The target is the protealysin inhibitor emfourin, from unclassified Frankia.

Target sequence: MRVELERSGGFAGLTLRAVLDTDQLPPDQARKTEAALNTIRWDDQPPSPKGADYYQYQLTVTDPTGRQRSTTLYEPQIPTTLRPLLHQLVARGQLSS

Starting antibody Fv, numbered sequentially along each chain: VH: QVQLVQSGAEVKKPGSSVKVSCKASGGFFSKEPISWVRQAPGQGLEWMGWIVAAIGKTNYAQKFQGRVIITADESSNTAYMELNSLKSEDTAVYYCAKERDPFADDDPFLSNVGFDIWGQGTMVTVSS VL: DIVLTQTPLSLPVSLGDQASISCRSSQSLLTSFGDSNLHWYLQKPGQSPKLLIYKASNRFSGVPDRFSGSGSGTDFTLKISRVEAEDLGVYFCSQAIHGHPATFGAGTKLELK

A model of the two together, with the target as the first chain:
Amino acid sequence: MRVELERSGGFAGLTLRAVLDTDQLPPDQARKTEAALNTIRWDDQPPSPKGADYYQYQLTVTDPTGRQRSTTLYEPQIPTTLRPLLHQLVARGQLSS
Amino acid sequence: QVQLVQSGAEVKKPGSSVKVSCKASGGFFSKEPISWVRQAPGQGLEWMGWIVAAIGKTNYAQKFQGRVIITADESSNTAYMELNSLKSEDTAVYYCAKERDPFADDDPFLSNVGFDIWGQGTMVTVSS
Amino acid sequence: DIVLTQTPLSLPVSLGDQASISCRSSQSLLTSFGDSNLHWYLQKPGQSPKLLIYKASNRFSGVPDRFSGSGSGTDFTLKISRVEAEDLGVYFCSQAIHGHPATFGAGTKLELK
């Protein structure tokens, strides 16, 4: 599966984008990534807050059939189980102006 | 945890320039803003600007626009602040500072906590 | 720019006193999550500022529980329930919200009578 991150907001207001293809990971890491993504309530979107003071994390997952699921998580709303995945995505991500 | 270590004190004449360095160790330098903040003797704190080292993007306080140049060298994990056309009122301690990286510890996500990581400060004295 | 106004600018105390410092913001610092982006620092002589309180009321790691912060939006207070010698120095409020330059209050010097 293809995992895409867009992070925005914060003091500097920059956009960070990352892409991770789980087929390119070691099998153990791929399983951990997929397990973390399965903890997301994809159809339960919280209300959109106003402003950009917190980081906003938009995740989009594309399965092998091409179906996509998206969620937007604001920093106070991030489950602990997603922290390692978000850390990995941010570490490999690229900033844009 | 990131630590910020700055270059040593400097004595400068009016009209000259100073370039202060800020080296980060023990964590990510590149994707979060590093700010420069100064403090004149007996005075408050004054934010000068930030840089995001990974892309070289800067934002300067209006007061310093045109006189300050903030740069970074990602390979050496070092940010620089250059202040030009120095005057006696530029005599101050210059700090680099940043927020903690949100993933640096096992603690809960914490961004927007202000500056919790500060360099030791660099005294710049401008005298004739 | 967001102006932060601290009062008092000088606060003489005896050890063991309570102390109270006010910070007023020219704009609301309230977020859509109901917290406020106002922080407090202590700067001791010859040292870098140290974060004490973040988001109005949260003590930073290692900060003694005699320090407390309160307030929301535009009006904020830092309290010290029993001043110790190590608490002497200059206290600053600060904000660094998205889209604005970071700003600091002018400081409150906590000093012995």
């Amino acid at each position: 599966m293809r995992v895409e991150l867009e992070r925005s907001g914060g003091f500097a207001g920059l956009t960070l984008r990352a892409v991770l293809d789980t087929d390119q990971l070691p099998p153990d890491q791929a399983r951990k990534t997929e397990a973390a993504l399965n903890t997301i309530r994809w159809d339960d979107q919280p209300p959109s807050p106003k402003g950009a003071d917190y980081y906003q994390y938009q995740l989009t997952v594309t399965d092998p059939t091409g179906r996509q699921r998206s969620t937007t998580l604001y920093e106070p709303q991030i489950p602990t189980t997603l922290r390692p995945l978000l850390h990995q995505l941010v570490a490999r991500g690229q900033l844009s102006s | 945890q990131v630590q910020l270590v700055q270059s040593g004190a400097e004595v400068k004449k009016p009209g000259s320039s100073v370039k202060v360095s800020c080296k980060a160790s023990g964590g990510f330098f590149s994707k979060e803003p590093i700010s420069w903040v100064r403090q004149a003797p007996g005075q408050g704190l004054e934010w000068m600007g930030w840089i995001v080292a990974a892309i070289g993007k800067t934002n300067y306080a209006q007061k310093f626009q045109g006189r300050v140049i903030i740069t970074a060298d990602e390979s050496s994990n070092t940010a620089y602040m250059e202040l030009n056309s120095l005057k006696s009122e530029d005599t101050a301690v210059y700090y680099c500072a940043k927020e903690r990286d949100p993933f640096a510890d096992d603690d809960p996500f914490l961004s927007n906590v202000g500056f919790d990581i500060w360099g030791q400060g660099t005294m710049v004295t401008v005298s004739s | 720019d967001i102006v932060l106004t601290q009062t008092p600018l000088s606060l003489p105390v005896s050890l063991g006193d309570q102390a109270s410092i006010s910070c007023r913001s020219s704009q609301s610092l309230l977020t859509s999550f109901g917290d406020s982006n106002l922080h407090w620092y202590l700067q001791k002589p010859g040292q870098s500022p140290k974060l004490l309180i973040y988001k109005a009321s949260n003590r930073f790691s290692g900060v003694p529980d005699r320090f407390s912060g309160s307030g929301s939006g535009t009006d904020f207070t830092l309290k010290i329930s029993r001043v110790e010698a190590e608490d002497l120095g200059v206290y600053f409020c600060s904000q660094a919200i998205h889209g604005h330059p970071a700003t600091f209050g002018a400081g409150t010097k906590l000093e012995l009578k």

All structures and binding effects described here are inferred by computation, not observed in experiments.

## Candidate 1

VH P102->L/F103->I is likely to be neutral for binding, relative to the starting design. In CDR-H3, the leucine gives up the proline's packing on target Y55. The isoleucine keeps the phenylalanine's contacts with target L86, H87 and V90 but misses Y57. This helical patch seems to tolerate a smaller hydrophobic group. The start remains the working design.

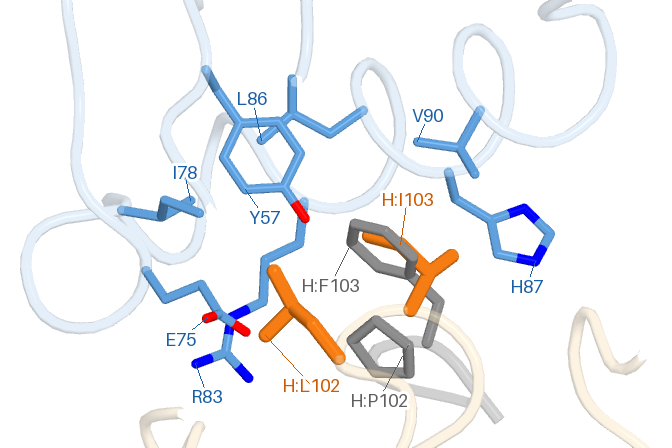
VH P102->L/F103->I near target Y57, L86, H87 and V90, with old side chains gray, new ones orange and target residues blue. Here and below, any dashes link polar atoms that lie close in one sampled model; the text follows the consensus of the predictions, so the two can differ.

## Candidate 2

VL I97->V is expected to strengthen the complex. Either side chain at this CDR-L3 position only grazes target F11 and D53, so direct contact does not explain the gain. The effect may be indirect, since VH L110 now packs on target Y54 and E75, and VL H98 shifts from target A52 to G13. The edit enters the working design.

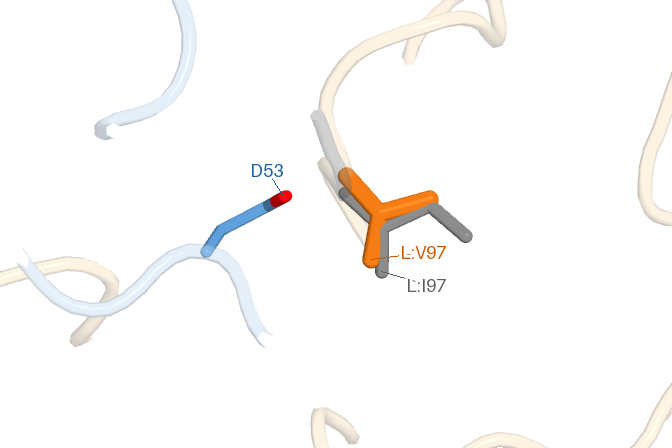
VL I97->V beside target D53.

## Candidate 3

With VH W50->T/VL T31->I/VL D35->M, predicted binding is diminished. In CDR-H2, the small threonine retains target F11 but loses A12. In CDR-L1, the isoleucine trades target A52 for D53 and Y54, while the methionine cannot make the aspartate's hydrogen bond to Y54. VH E32 also loses its bonds to target R7 and Y55. Lost polar pairing may matter, but no single edit can be blamed, and none is kept.

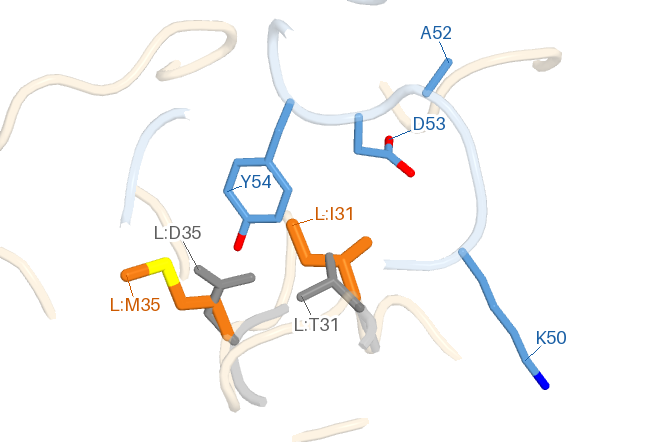
VL T31->I/D35->M among target K50, A52, D53 and Y54.

## Candidate 4

VH P108->Q/S111->N is classed as neutral for predicted affinity. In CDR-H3, position 108 goes from brushing target R83 to hydrogen bonding with it through the backbone. The asparagine merely packs on target E75, whereas the serine bonds to both E75 and the Y55 backbone. Gains and losses may cancel, and the working design stands.

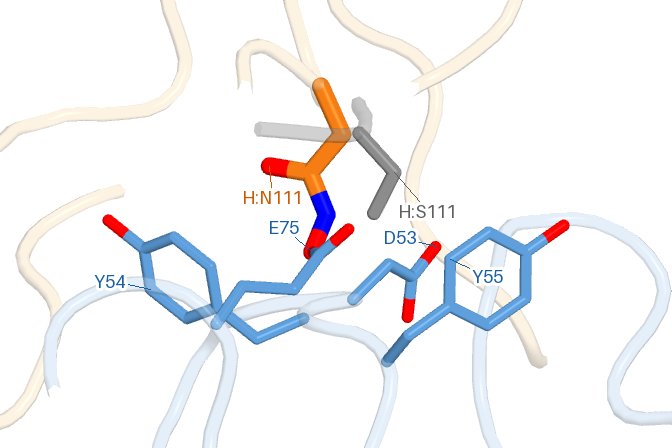
VH S111->N with target D53, Y54, Y55 and E75.

## Candidate 5

The VH E32->M/V52->L change seems to hurt predicted binding. The candidate has no reliable pose, so its new contacts are unknown. In the working design, VH E32 in CDR-H1 forms a salt bridge with target R7 and a hydrogen bond with Y55, while VH V52 in CDR-H2 rests on target L14. Removing the charge is a plausible cause, though the larger leucine may contribute. Both edits are dropped.

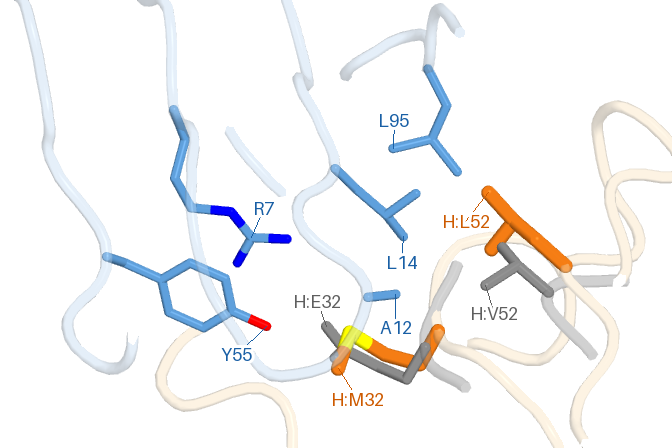
VH E32->M/V52->L with target R7, A12, L14, Y55 and L95.

## Candidate 6

VH S35->H/D107->A/L110->F is likely to bind about as well as the working design. The histidine in CDR-H1 packs on target F11, which the serine hardly reaches, but VH W47 loses that contact. In CDR-H3, position 107 loses its backbone hydrogen bond to target R83, and the phenylalanine covers target Y54, E75 and P76 as the leucine does. Contacts are mostly exchanged, and nothing is kept.

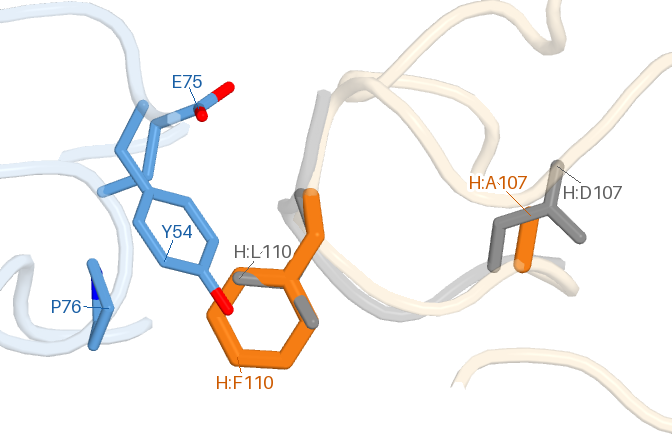
VH D107->A/L110->F near target Y54, E75 and P76.

## Candidate 7

Note that VL A96->M is expected to strengthen the complex. Both residues at this CDR-L3 position pack on target F11, but the long, flexible methionine probably fills the space around the ring more completely. VH E99 also comes against target F11, although hydrogen bonds to target V90 and R83 disappear. The working design takes up this edit.

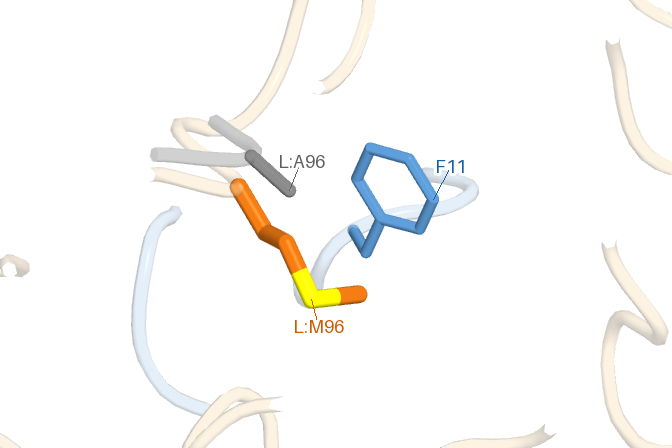
VL A96->M beside target F11.

## Candidate 8

In the presence of VH K31->I, predicted binding appears unaffected. The CDR-H1 lysine hydrogen bonds to the backbone of target A91 and G93 and packs on L95. Isoleucine gives up those bonds and lies against target L16 and L95. Hydrophobic packing apparently substitutes for polar contact here, and the lysine stays in the working design.

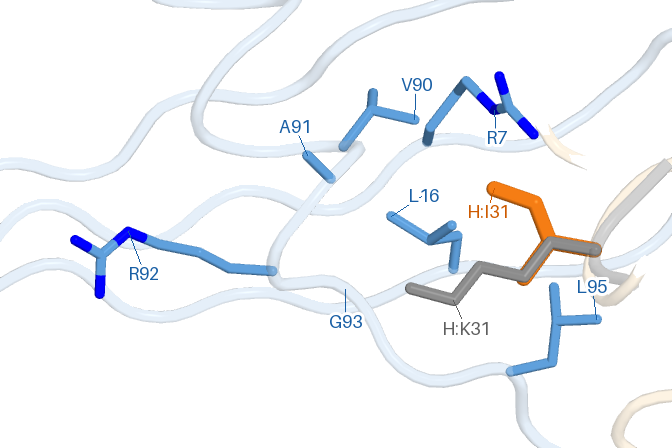
VH K31->I near target L16, A91, G93 and L95.

## Candidate 9

VH L110->F, now tested alone, is classed as neutral for predicted affinity. The leucine packs on target Y54, E75 and P76, and the phenylalanine on only the first two. As in candidate 6, an aromatic ring here brings no evident advantage, so the leucine remains.

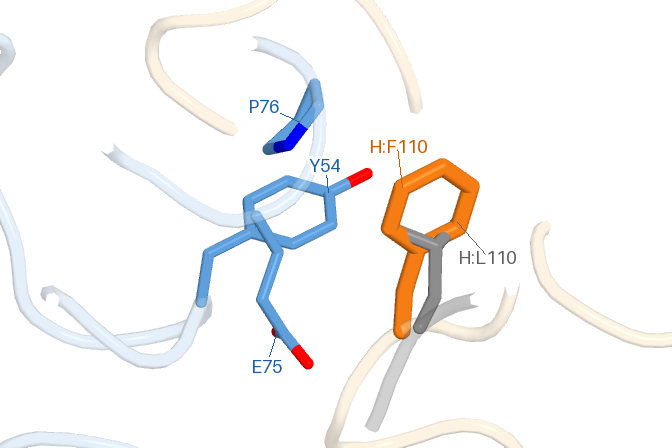
VH L110->F with target Y54, E75 and P76.

## Candidate 10

VH S35->I/VL V97->K seems to hurt binding in the model. The isoleucine, like the serine, scarcely meets target F11. The lysine only brushes target D53 and forms no salt bridge with it. Elsewhere, VH L110 loses target Y54 and E75, and VH P33 moves from target A12 to F11. The cost may lie in these indirect shifts, and neither edit is carried forward.

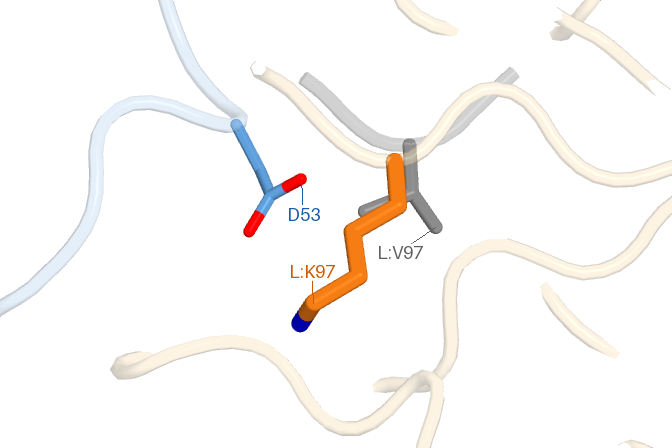
VL V97->K beside target D53.

## Candidate 11

Relative to the working design, VL V97->S/G99->D is likely to be neutral for binding. Before and after, position 97 sits at the fringe of target F11 and D53, and position 99 at the fringe of F11. Such slight contact may explain why polar replacements are tolerated in this part of CDR-L3. The working design is unchanged.

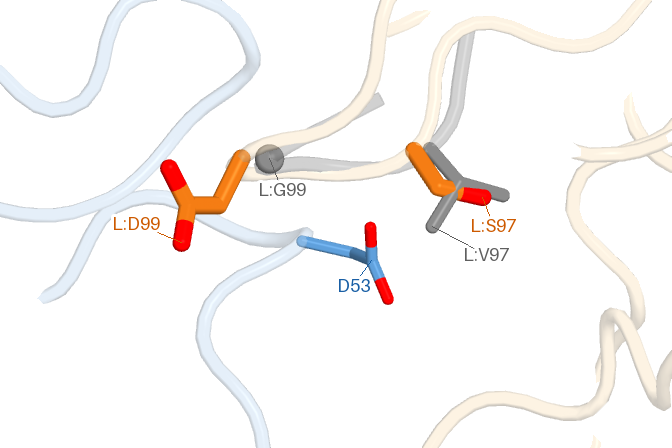
VL V97->S/G99->D near target D53.

## Candidate 12

VH W50->M/VH S111->N/VL D35->M is expected to weaken the complex greatly. No dependable pose emerges, so only the old contacts can be read. The tryptophan covers target F11 and A12, the serine bonds to target E75, and the aspartate bonds to target Y54. The asparagine is tolerated in candidate 4, whereas the other two positions also change in candidate 3, which makes them the likelier causes. All three edits are discarded.

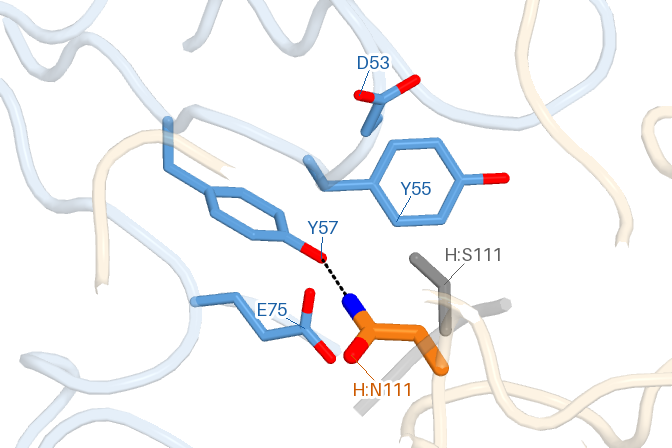
VH S111->N with target D53, Y55, Y57 and E75.

## Candidate 13

With VL D35->W, predicted binding is diminished. The tryptophan packs on target Y54 and P76, but the aspartate's hydrogen bond to Y54 is gone, and VH L110 loses target Y54 and E75. This single edit suggests that a small hydrogen-bond acceptor suits the tyrosine better than a bulky ring does. The aspartate stays.

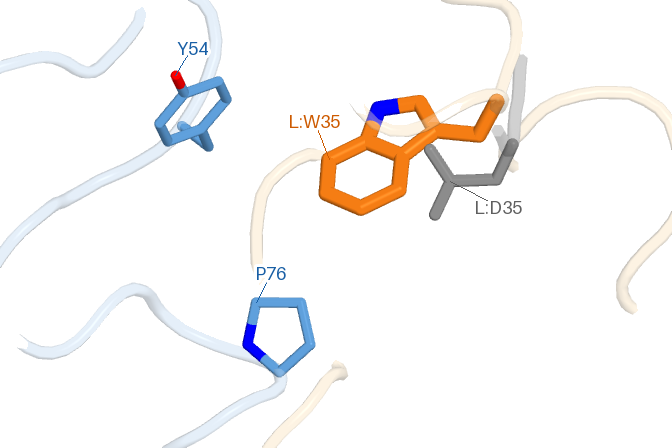
VL D35->W beside target Y54 and P76.

## Candidate 14

VH K31->I/F109->P is classed as enhancing predicted affinity. The isoleucine exchanges backbone bonds to target A91 and G93 for packing across L16, V90 and L95. Nearby, VH F28 settles on target H87, V90 and A91. In CDR-H3, the phenylalanine's packing on target R83 gives way to a hydrogen bond from the proline backbone.

Since VH K31->I alone is neutral in candidate 8, the proline probably matters, by itself or with the isoleucine, perhaps by stiffening the loop. Both join the working design.

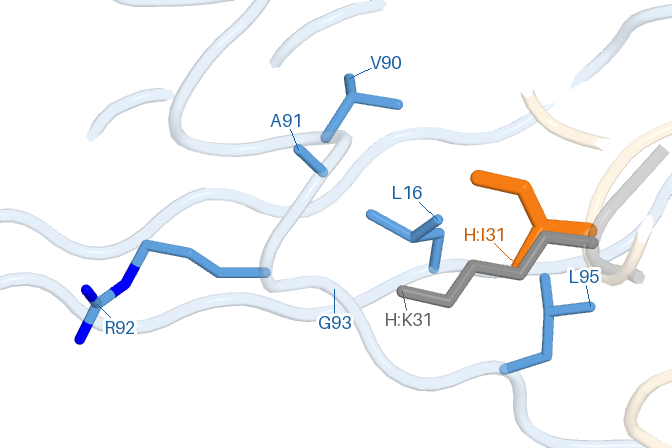
VH K31->I near target L16, V90, A91, G93 and L95.

## Candidate 15

The VH F28->Y/VH K57->D/VL D35->P change seems to hurt predicted binding severely. In CDR-H1, the tyrosine hydrogen bonds to target H87 but keeps only V90 of the phenylalanine's three packing partners. In CDR-H2, the short aspartate hardly reaches target L14, where the lysine's long chain packs. The proline loses both the bond and the packing to target Y54. All three sites give up contact, so the blame cannot be divided, and the edits are dropped.

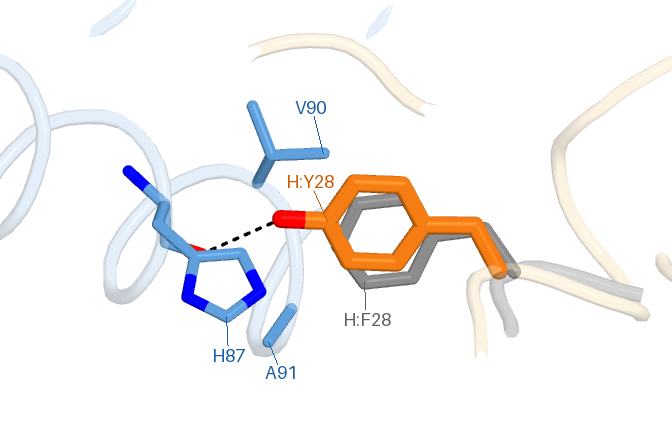
VH F28->Y with target H87, V90 and A91.

## Candidate 16

VH P109->F/VL V97->S is likely to be detrimental to binding, relative to the working design. The restored phenylalanine only skims target I78 and R83, without the proline's backbone bond. VH E32 also parts from target R7 and Y55. The serine is as peripheral as the valine and is tolerated in candidate 11, so suspicion falls mainly on the loss of proline. Neither edit is kept.

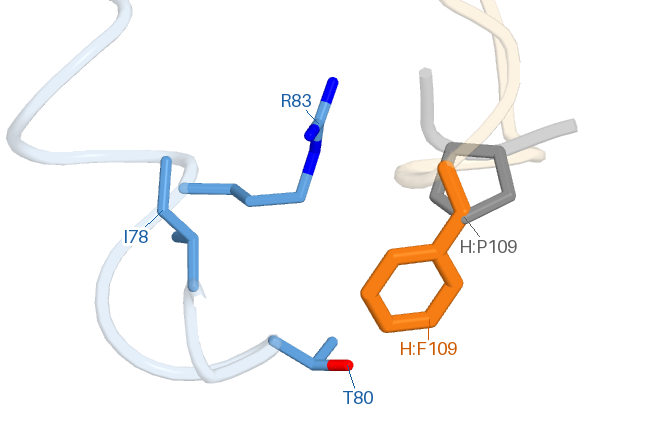
VH P109->F near target I78, T80 and R83.

## Candidate 17

VH S111->Y/VL F33->I/VL H100->G is expected to strengthen the complex. The CDR-H3 serine bonds only to target E75. The tyrosine packs on target Y54, E75 and P76 and hydrogen bonds to R83 and the E75 backbone. In CDR-L1, the isoleucine keeps target P49 and Y54 but gives up Y74 and Q77. Position 100 in CDR-L3 remains marginal to target F11.

The tyrosine's combination of ring and hydroxyl is an attractive explanation, but no variant isolates it. All three edits enter the working design.

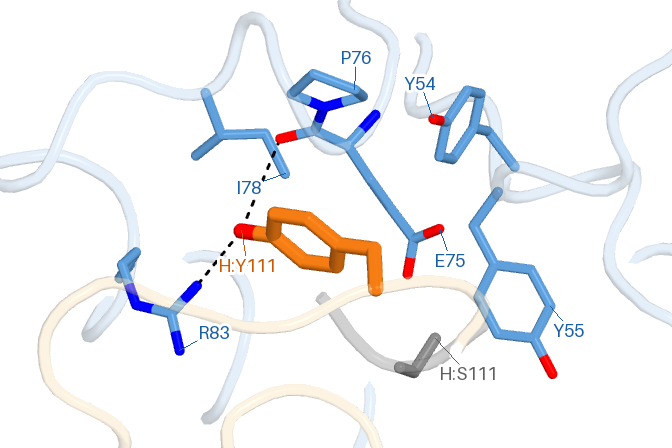
VH S111->Y among target Y54, Y55, E75, P76, I78 and R83.

## What the target favors

Candidate 17 is the best design overall, with a confidently modelled interface and much better predicted binding than the start. It carries VH K31->I/F109->P/S111->Y and VL F33->I/A96->M/I97->V/H100->G.

Final sequence: VH: QVQLVQSGAEVKKPGSSVKVSCKASGGFFSIEPISWVRQAPGQGLEWMGWIVAAIGKTNYAQKFQGRVIITADESSNTAYMELNSLKSEDTAVYYCAKERDPFADDDPPLYNVGFDIWGQGTMVTVSS VL: DIVLTQTPLSLPVSLGDQASISCRSSQSLLTSIGDSNLHWYLQKPGQSPKLLIYKASNRFSGVPDRFSGSGSGTDFTLKISRVEAEDLGVYFCSQMVHGGPATFGAGTKLELK

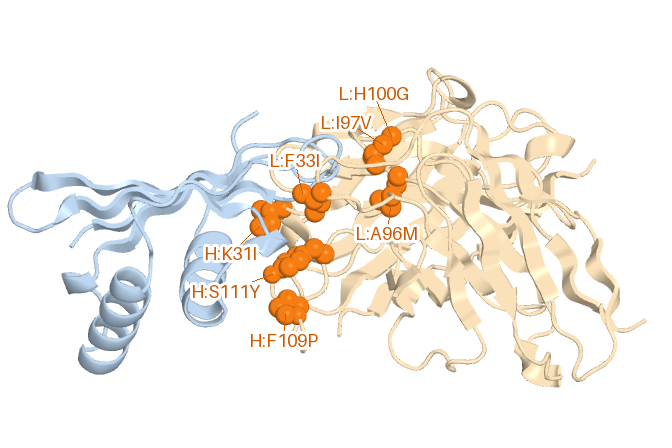
The whole final complex, with the target pale blue, the binder pale orange and side chains that differ from the start as orange spheres.

The predictions favor hydrophobic enclosure of target F11, by methionine at VL 96 and tryptophan at VH 50. They also favor nonpolar cover for target L14, L16, L95 and the L86 to A91 helical patch, supplied by VH F28, I31, V52, I55 and F103 and the long chain of VH K57.

Around target Y54, E75 and R83, hydrogen bonding accompanies packing. The preferred arrangement has aspartate at VL 35, proline at VH 109 and tyrosine at VH 111, although the last two are supported only in combinations. Glutamate at VH 32 gives target R7 an acidic partner. At VL 97, which hardly meets the target, valine is preferred to isoleucine.

The predictions argue against trading the VL D35 hydrogen bond for bulk and, less directly, against shrinking VH W50 or removing the charge of VH E32. They offer no reward for a larger hydrophobic side chain at VH 110.